Biochemist: The target, a DUF7674 domain-containing protein from a Chloroflexota bacterium, offers a largely helical site where aromatic and aliphatic side chains lie among charged ones. How does a nanobody cover the greasy parts while accommodating the charges?

The target sequence is: MIGRRDVEGLVLKTSRSFAVNKDRLDWSQEWSHSRQPHLYILAGIYVRHMIVLSARGRRQDFPAGFQLIEEMLLEGDDYVRELAIHGFLEGFQTSDRPDDFVPYLLPVSKWWWEELELFWDSKVESLGSSGRPKPAEMSHP

The starting nanobody is: QVQLVESGGGLVQVGGSLRLSCVVSGSSDSSGFMGWYRQAPGKRREMVADIFRSGSTGYAGSVKGRFTISRDNAKKTSYLQMNNVKPEDTGVYYCRLIADRFYWGQGTQVTVSS

Structure prediction before any mutation:
């Protein structure tokens, strides 16, 4: 089970360049005044970092990043799963280069990527409700 | 009960200008970054611009040099200045706040006429 306290450390492990970039930028104005970091802000700056890397042809960290997203979808609590969908996948999908990320989607993240498209096209009333077959990784007897 | 209210949409001639505003209400601590997204008929919703609380900005390649995002943290407001608009800028423009979660506005229509 991946809880919200696990997420920042896991994200930093996927990309050394992100870990360095995050430390060098003064994000204090971007964090909440609460004692918990706003993980949606972390997801947003991560997504922006990966878009910049993709524009430069640097995609070596993408497999690790999308593997983590897959694990968040499979092993996360409700908050972590929503963060993976809305913080990470939706962030990549609504970028100006969404096709750069499609080859790295894994079965569960690909299914949610497609559910996001249906939802924003108004083809389903609620996210995840299309009735399309789920990948085996999501199935429970 | 966070609410995002867009205003400033409407009809604009090719080459003209339009300014969109988005006001955040219902939160005493508005942290995070704000953004503008758009969806044209038959197309995916896409990022147009975003702006961090610090004032750091990002733009989609299709609008760089024509659109400017800004924010007033005291008013909890973001602005999208659209200059030299083109027919492909037609669509519904959505304000987004990224803070403790994602929030979306209801959208405002922008129509570029020749």
């Amino acid at each position: 089970m991946i809880g919200r306290r696990d997420v920042e450390g896991l994200v930093l492990k996927t990309s050394r360049s992100f870990a360095v970039n995050k430390d060098r930028l003064d994000w204090s104005q971007e964090w909440s005044h609460s004692r918990q970091p706003h993980l949606y802000i972390l997801a947003g700056i991560y997504v922006r970092h990966m878009i910049v890397l993709s524009a430069r042809g640097r995609r070596q960290d993408f497999p690790a990043g999308f593997q983590l997203i897959e694990e968040m979808l499979l092993e996360g609590d409700d908050y972590v799963r929503e963060l993976a969908i809305h913080g990470f996948l939706e962030g990549f999908q609504t970028s100006d280069r969404p096709d750069d990320f499609v080859p790295y989607l894994l079965p569960v993240s690909k299914w949610w990527w497609e559910e996001l498209e249906l939802f924003w096209d108004s083809k389903v009333e609620s996210l995840g409700s299309s009735g399309r077959p789920k990948p085996a990784e999501m199935s429970h007897p | 009960q966070v609410q995002l209210v867009e205003s400033g949409g409407g009809l604009v001639q090719v080459g003209g200008s339009l300014r969109l505003s988005c006001v955040v209400s219902g939160s005493s601590d508005s942290s995070g970054f704000m953004g503008w997204y758009r969806q044209a008929p038959g197309k995916r919703r896409e990022m147009v611009a975003d702006i961090f609380r610090s004032g750091s900005t990002g733009y989609a390649g299709s609008v760089k040099g024509r659109f400017t995002i800004s924010r007033d943290n005291a008013k909890k407001t973001s602005y999208l200045q659209m200059n030299n608009v083109k027919p492909e800028d037609t669509g519904v423009y959505y304000c987004r706040l990224i803070a403790d979660r994602f929030y979306w506005g209801q959208g405002t229509q922008v129509t570029v006429s020749s």

Structural biologist: Every structure and binding effect here is inferred by computation, not observed. Numbering is sequential along each chain, with no antibody scheme.

Biochemist: Would the binder bind better or worse after Ser28Thr/Phe33Ile/Arg101Phe?

Structural biologist: Better, by prediction, so this becomes the current lead. In CDR1, Ile33 keeps the target's Gly44 and adds Ile41. In CDR3, Phe101 packs against target Tyr40 and Glu82, where arginine only grazed Tyr40. Position 28 makes no steady contact. Added packing may help, but no substitution is isolated.

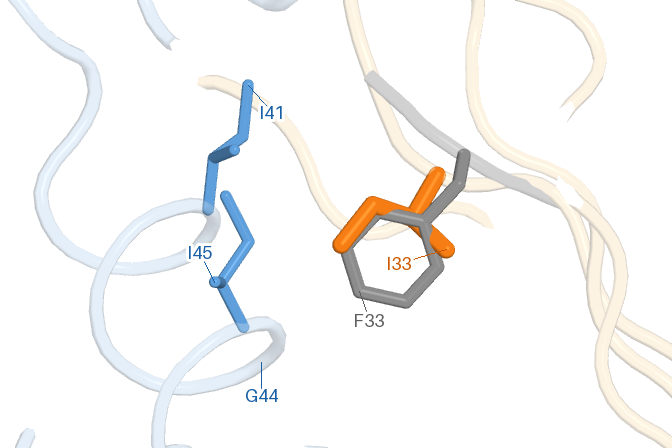
Phe33Ile near target Ile41, Gly44 and Ile45, with the old side chain gray, the new orange and target residues blue. In every panel, a dashed line is a polar contact in that particular model; the text follows the consensus of the predictions, so the two can differ.

Biochemist: What would you anticipate from Gly58Asp/Phe101Glu?

Structural biologist: A large predicted decline. Asp58 in CDR2 settles against the target's Arg48, but Glu101 gives up the ring's packing on Tyr40 and Glu82. An acid near Glu82 may also be repelled.

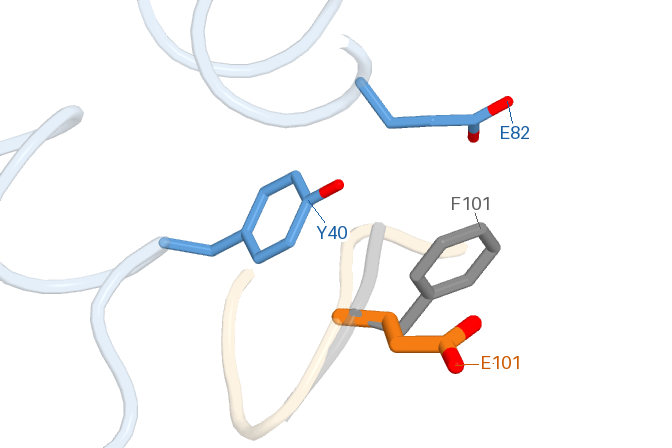
Phe101Glu with target Tyr40 and Glu82.

Biochemist: Is Arg96Val good or bad news?

Structural biologist: Bad news in the model. This CDR3 arginine brushes the target's His86, Glu90 and Thr94, while valine holds none of them. A long, positive side chain probably suits the acidic Glu90.

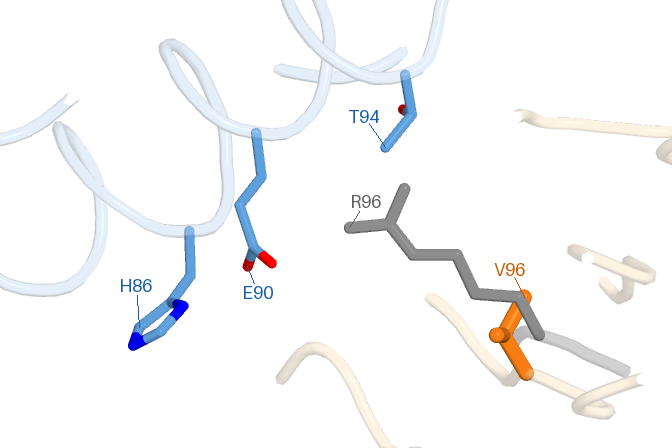
Arg96Val with target His86, Glu90 and Thr94.

Biochemist: Following Asp100Glu/Phe102Ser, how does the binder compare with the current lead?

Structural biologist: It is predicted to bind better and takes over. Position 100 still lies against the target's His38, while Ser102 keeps Tyr40 but releases His86. The binder's Arg96 forms a salt bridge with target Glu90, which may contribute.

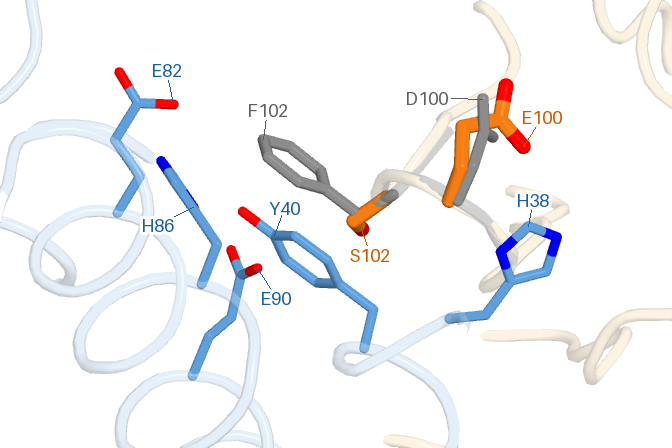
Asp100Glu/Phe102Ser with target His38, Tyr40, His86 and Glu90.

Biochemist: Does Phe52Pro/Ser56Phe/Phe101Ile enhance binding?

Structural biologist: No, it reduces predicted binding. Phe52 in CDR2 covers the target's Asp23, Ile45 and Arg48, whereas proline only skims Arg48, a plausible cost. Phe56 hydrogen-bonds to Arg48 through its backbone instead of a hydroxyl, and position 101 shifts from target Tyr79 to Tyr40.

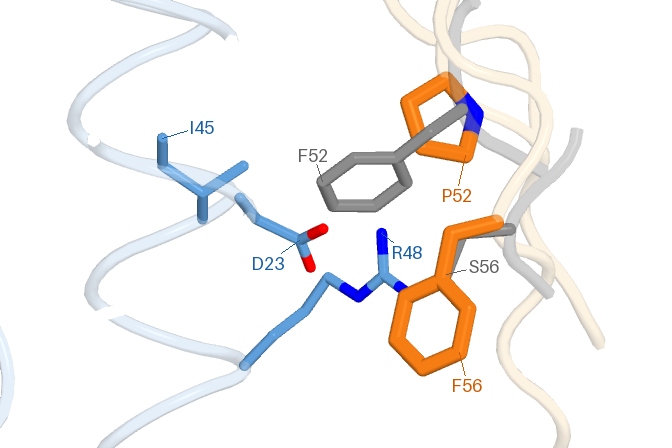
Phe52Pro/Ser56Phe with target Asp23, Ile45 and Arg48.

Biochemist: Is the Thr57Ser mutant a weaker or stronger partner?

Structural biologist: Apparently neither, in the model, so Thr57 stays. Both residues merely brush the target's Arg48, so the methyl group seems dispensable.

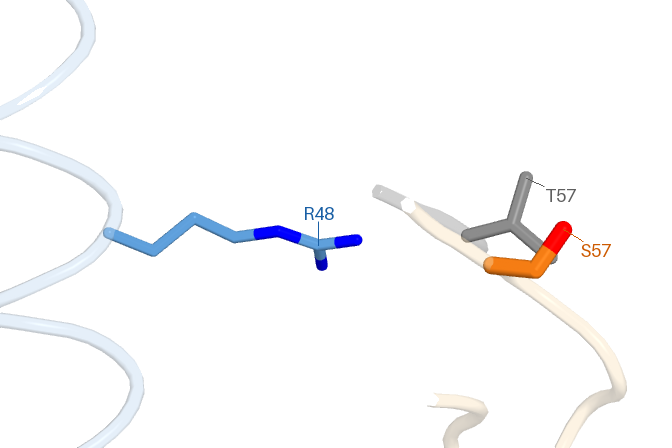
Thr57Ser with target Arg48.

Biochemist: Would the nanobody bind better or worse after Glu100Val/Phe101Trp?

Structural biologist: Far worse, by prediction. Val100 leaves the target's His38 for Gln36 and gains a backbone hydrogen bond to Tyr79, while Trp101 keeps Tyr79 and adds Glu82. The binder's framework Gly61 loses its bond to target Asp96, but the contacts hardly explain so large a drop.

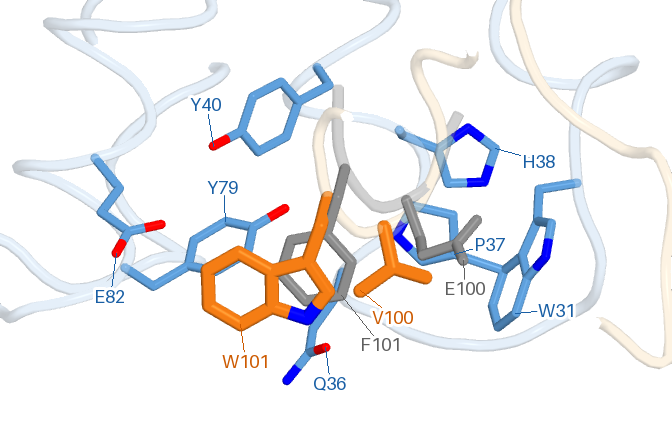
Glu100Val/Phe101Trp with target Gln36, His38, Tyr79 and Glu82.

Biochemist: What outcome do you expect from Glu100Val/Ser102Gly?

Structural biologist: A steep computed decline. Val100 keeps the target's His38, but Gly102 nearly loses Tyr40, and the binder's Ile98 leaves target Ile41. Valine, shared with the previous mutant, may fit position 100 poorly, though it never appears alone.

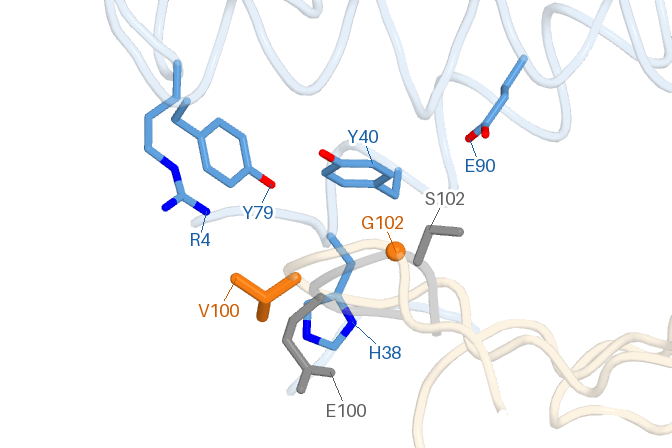
Glu100Val/Ser102Gly with target His38, Tyr40 and Tyr79.

Biochemist: What sort of news is Arg53Tyr?

Structural biologist: Neither good nor bad in the predictions, so the current lead stands. This CDR2 position trades a salt bridge with the target's Glu30 for a backbone hydrogen bond, and packs on Gln29. The charge pair seems replaceable.

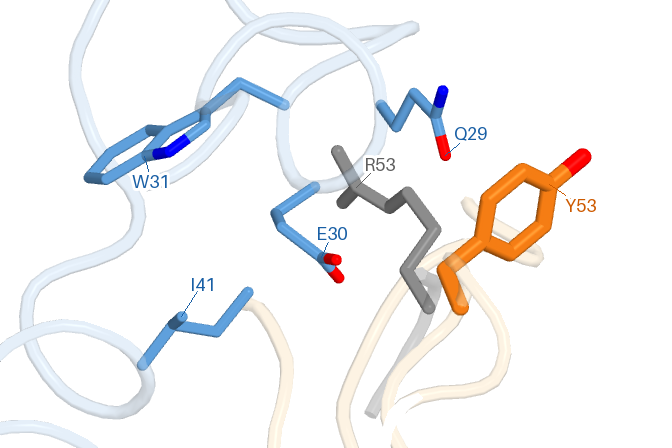
Arg53Tyr with target Gln29 and Glu30.

Biochemist: How does Phe52Leu/Ser56Val/Gly58Asn/Ile98Leu compare?

Structural biologist: It is predicted to bind far better and becomes the current lead. Leu52 keeps the target's Ile45 and Arg48, exchanging Asp23 for Glu30. Val56 loses serine's hydrogen bond to Arg48, which Asn58 only grazes, and Leu98 keeps Tyr40 but drops Ile41. The backbones of binder Arg53 and Ser54 now bond to Glu30. CDR2 may sit better, but no single substitution can take the credit.

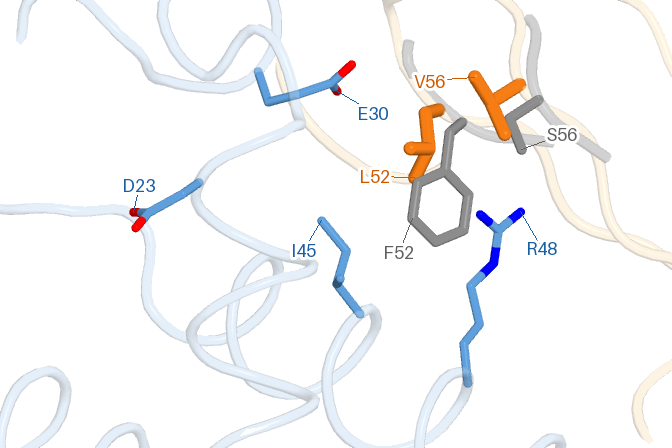
Phe52Leu/Ser56Val with target Asp23, Glu30, Ile45 and Arg48.

Biochemist: Does Leu52Gly/Leu98Phe improve binding?

Structural biologist: No, modelled binding falls. Phe98 adds the target's Gly44 to Tyr40, but Gly52 loses Glu30, Ile45 and Arg48. Together with the proline mutant, this suggests position 52 needs hydrophobic bulk.

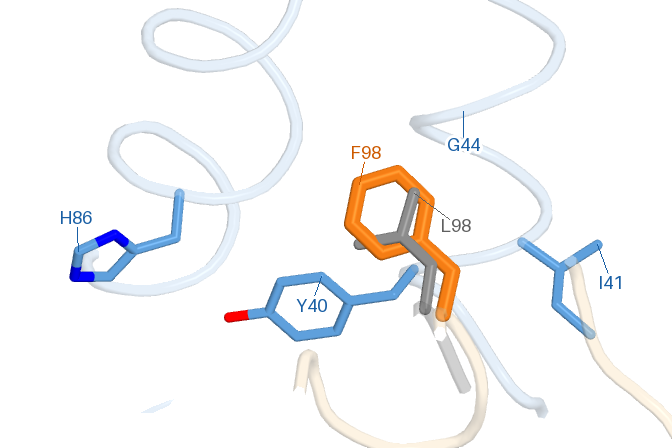
Leu98Phe with target Tyr40, Ile41 and Gly44.

Biochemist: Is Arg53Asn/Glu100Asp/Phe101Arg a weaker or stronger partner?

Structural biologist: Neither, by computation, and it is not kept. Asn53 adds a hydrogen bond to the target's Gln29 backbone and packs on Glu30. Asp100 loses glutamate's salt bridge with target Arg4, and Arg101 leaves Tyr79. Gains and losses may cancel.

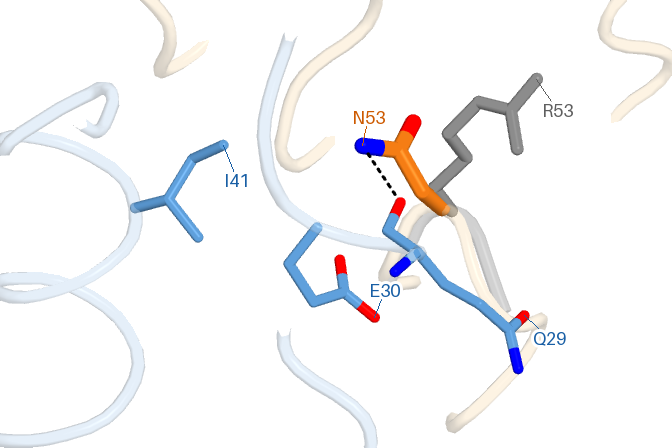
Arg53Asn with target Gln29 and Glu30.

Biochemist: After Arg53Gly, would the binder hold the target more tightly or less?

Structural biologist: More tightly, in the model, and it becomes the current lead. Glycine loses the backbone bond to the target's Glu30 and makes no steady contact. The binder's Asp29 gains packing and a hydrogen bond with target His38, though it nears the like-charged Glu30. The benefit may be indirect, through loop rearrangement.

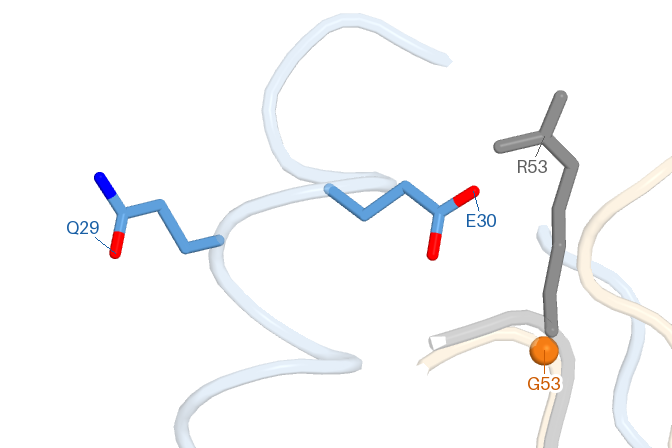
Arg53Gly with target Gln29 and Glu30.

Biochemist: What would you anticipate from Leu98Ile/Ala99Asp/Glu100Asp/Phe101Tyr?

Structural biologist: A predicted decline. Ile98 keeps the target's Tyr40, and Tyr101 trades Tyr79 for a hydrogen bond to Glu82. Asp99 loses alanine's backbone pairing with Tyr40, and Asp100 loses Arg4 and Tyr79. CDR3 is probably less well anchored.

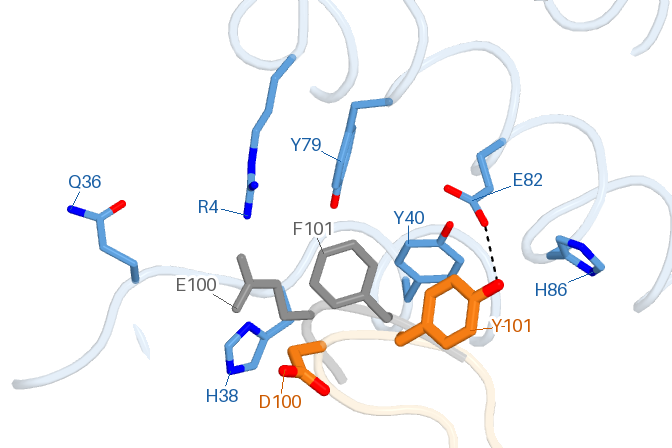
Glu100Asp/Phe101Tyr with target Arg4, Tyr40, Tyr79 and Glu82.

Biochemist: Is Thr57Trp/Arg96Glu/Phe101Val good or bad news?

Structural biologist: Very bad news, by prediction. No reliable binding arrangement emerges, so the new contacts are unknown. In the current lead, Thr57's backbone bonds to the target's Arg48, Arg96 pairs with Glu90, and Phe101 covers Tyr40 and Tyr79. Placing an acid opposite Glu90 is one plausible cause.

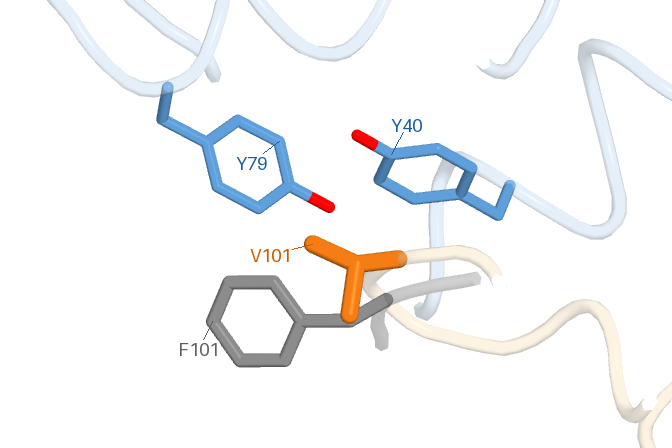
Phe101Val laid onto the earlier design's pose, with target Tyr40 and Tyr79.

Biochemist: Following Ile33Leu/Glu100Met/Phe101Val, how does binding compare?

Structural biologist: It is computed to be worse. Leu33 loses the target's Ile41, Met100 keeps His38 but cannot pair with Arg4, and Val101 only skims Tyr40 and Tyr79. Each loss could contribute.

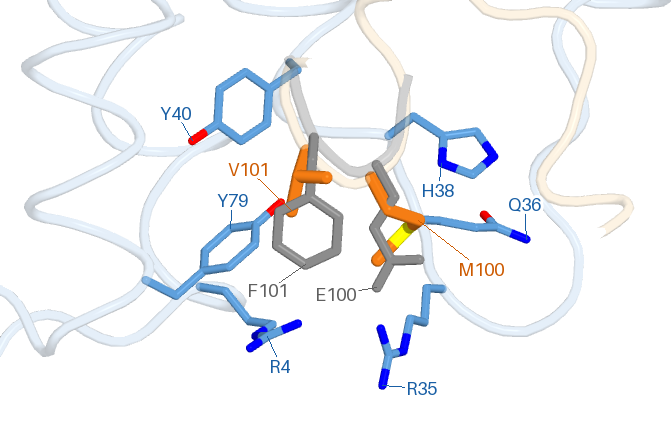
Glu100Met/Phe101Val with target Arg4, His38, Tyr40 and Tyr79.

Biochemist: Does Asp50Gly/Val56Ile/Ala99Asp/Glu100Leu enhance binding?

Structural biologist: No, predicted binding drops sharply, and the model cannot place this mutant with confidence. It removes the acids that pair with the target's Arg48 and Arg4, Asp50 and Glu100 respectively. It also alters Ala99, which bonds to target Tyr40, and the lightly engaged Val56. The lost charge pairs are suspects, but unproven.

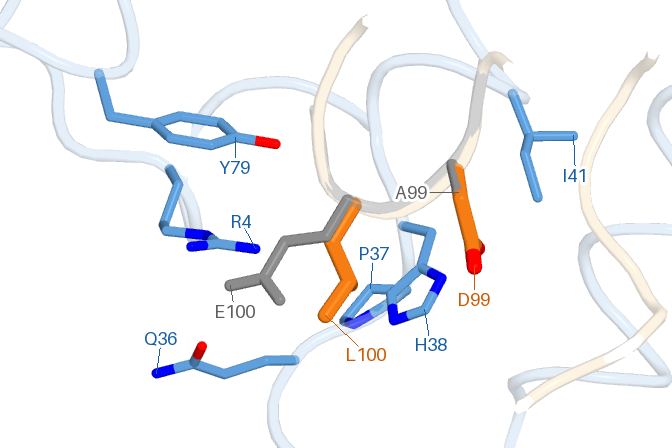
Glu100Leu/Ala99Asp laid onto the earlier design's pose, with target Arg4, His38, Ile41 and Tyr79.

Biochemist: Is the Glu100Tyr mutant a weaker or stronger partner?

Structural biologist: Apparently neither, in the predictions, so Glu100 stays. Tyrosine replaces the salt bridge to the target's Arg4 with a hydrogen bond, keeps the backbone bond to Tyr79, and packs against Gln36, His38 and Tyr79. A negative charge therefore seems optional here.

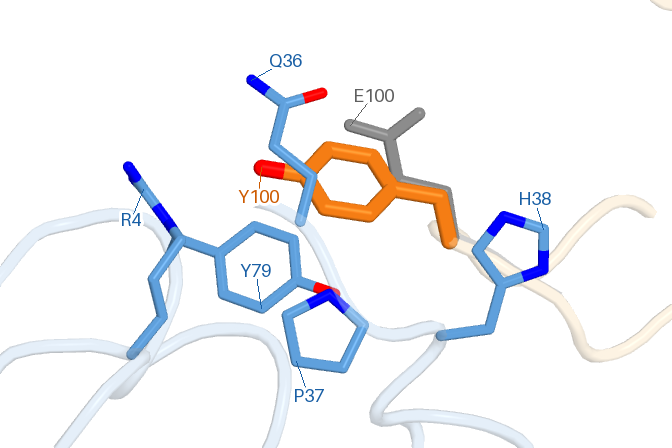
Glu100Tyr with target Arg4, Gln36, His38 and Tyr79.

Biochemist: Which design comes out best overall?

Structural biologist: The one carrying Ser28Thr/Phe33Ile/Phe52Leu/Arg53Gly/Ser56Val/Gly58Asn/Ile98Leu/Asp100Glu/Arg101Phe/Phe102Ser. It is predicted to bind far better than the start, with a confidently modelled interface.

Its sequence is: QVQLVESGGGLVQVGGSLRLSCVVSGSTDSSGIMGWYRQAPGKRREMVADILGSGVTNYAGSVKGRFTISRDNAKKTSYLQMNNVKPEDTGVYYCRLLAEFSYWGQGTQVTVSS

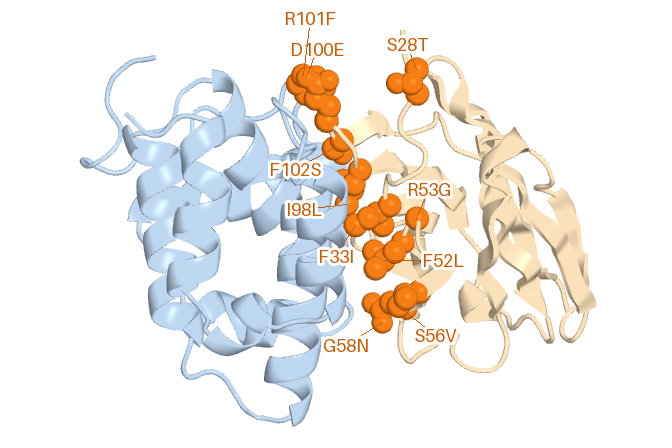
The whole final complex, with the target pale blue, the binder pale orange and side chains that differ from the start as orange spheres.

Biochemist: So what does this target want from a binder?

Structural biologist: The predictions favor hydrophobic cover: Ile33 on the target's Ile41 and Gly44, Leu52 against Arg48, Leu98 on Tyr40, and Phe101 across Tyr40 and Tyr79. They favor complementary charges too, with Asp50 facing target Arg48 and Arg96 facing Glu90. Position 100 seems to want a long side chain that can bond to target Arg4, such as glutamate or tyrosine. Small residues suit positions 53 (glycine), 99 (alanine) and 102 (serine). Unvaried framework residues complete the interface, with Tyr37 and Met47 on target Thr94, and Arg45 and Trp104 on Trp120.

The predictions argue against replacing Arg96 with valine or an acid, glycine or proline at 52, aspartate at 99, valine at 100, and glutamate or small aliphatics at 101. Apart from Arg96Val, those warnings come from combined substitutions and remain tentative.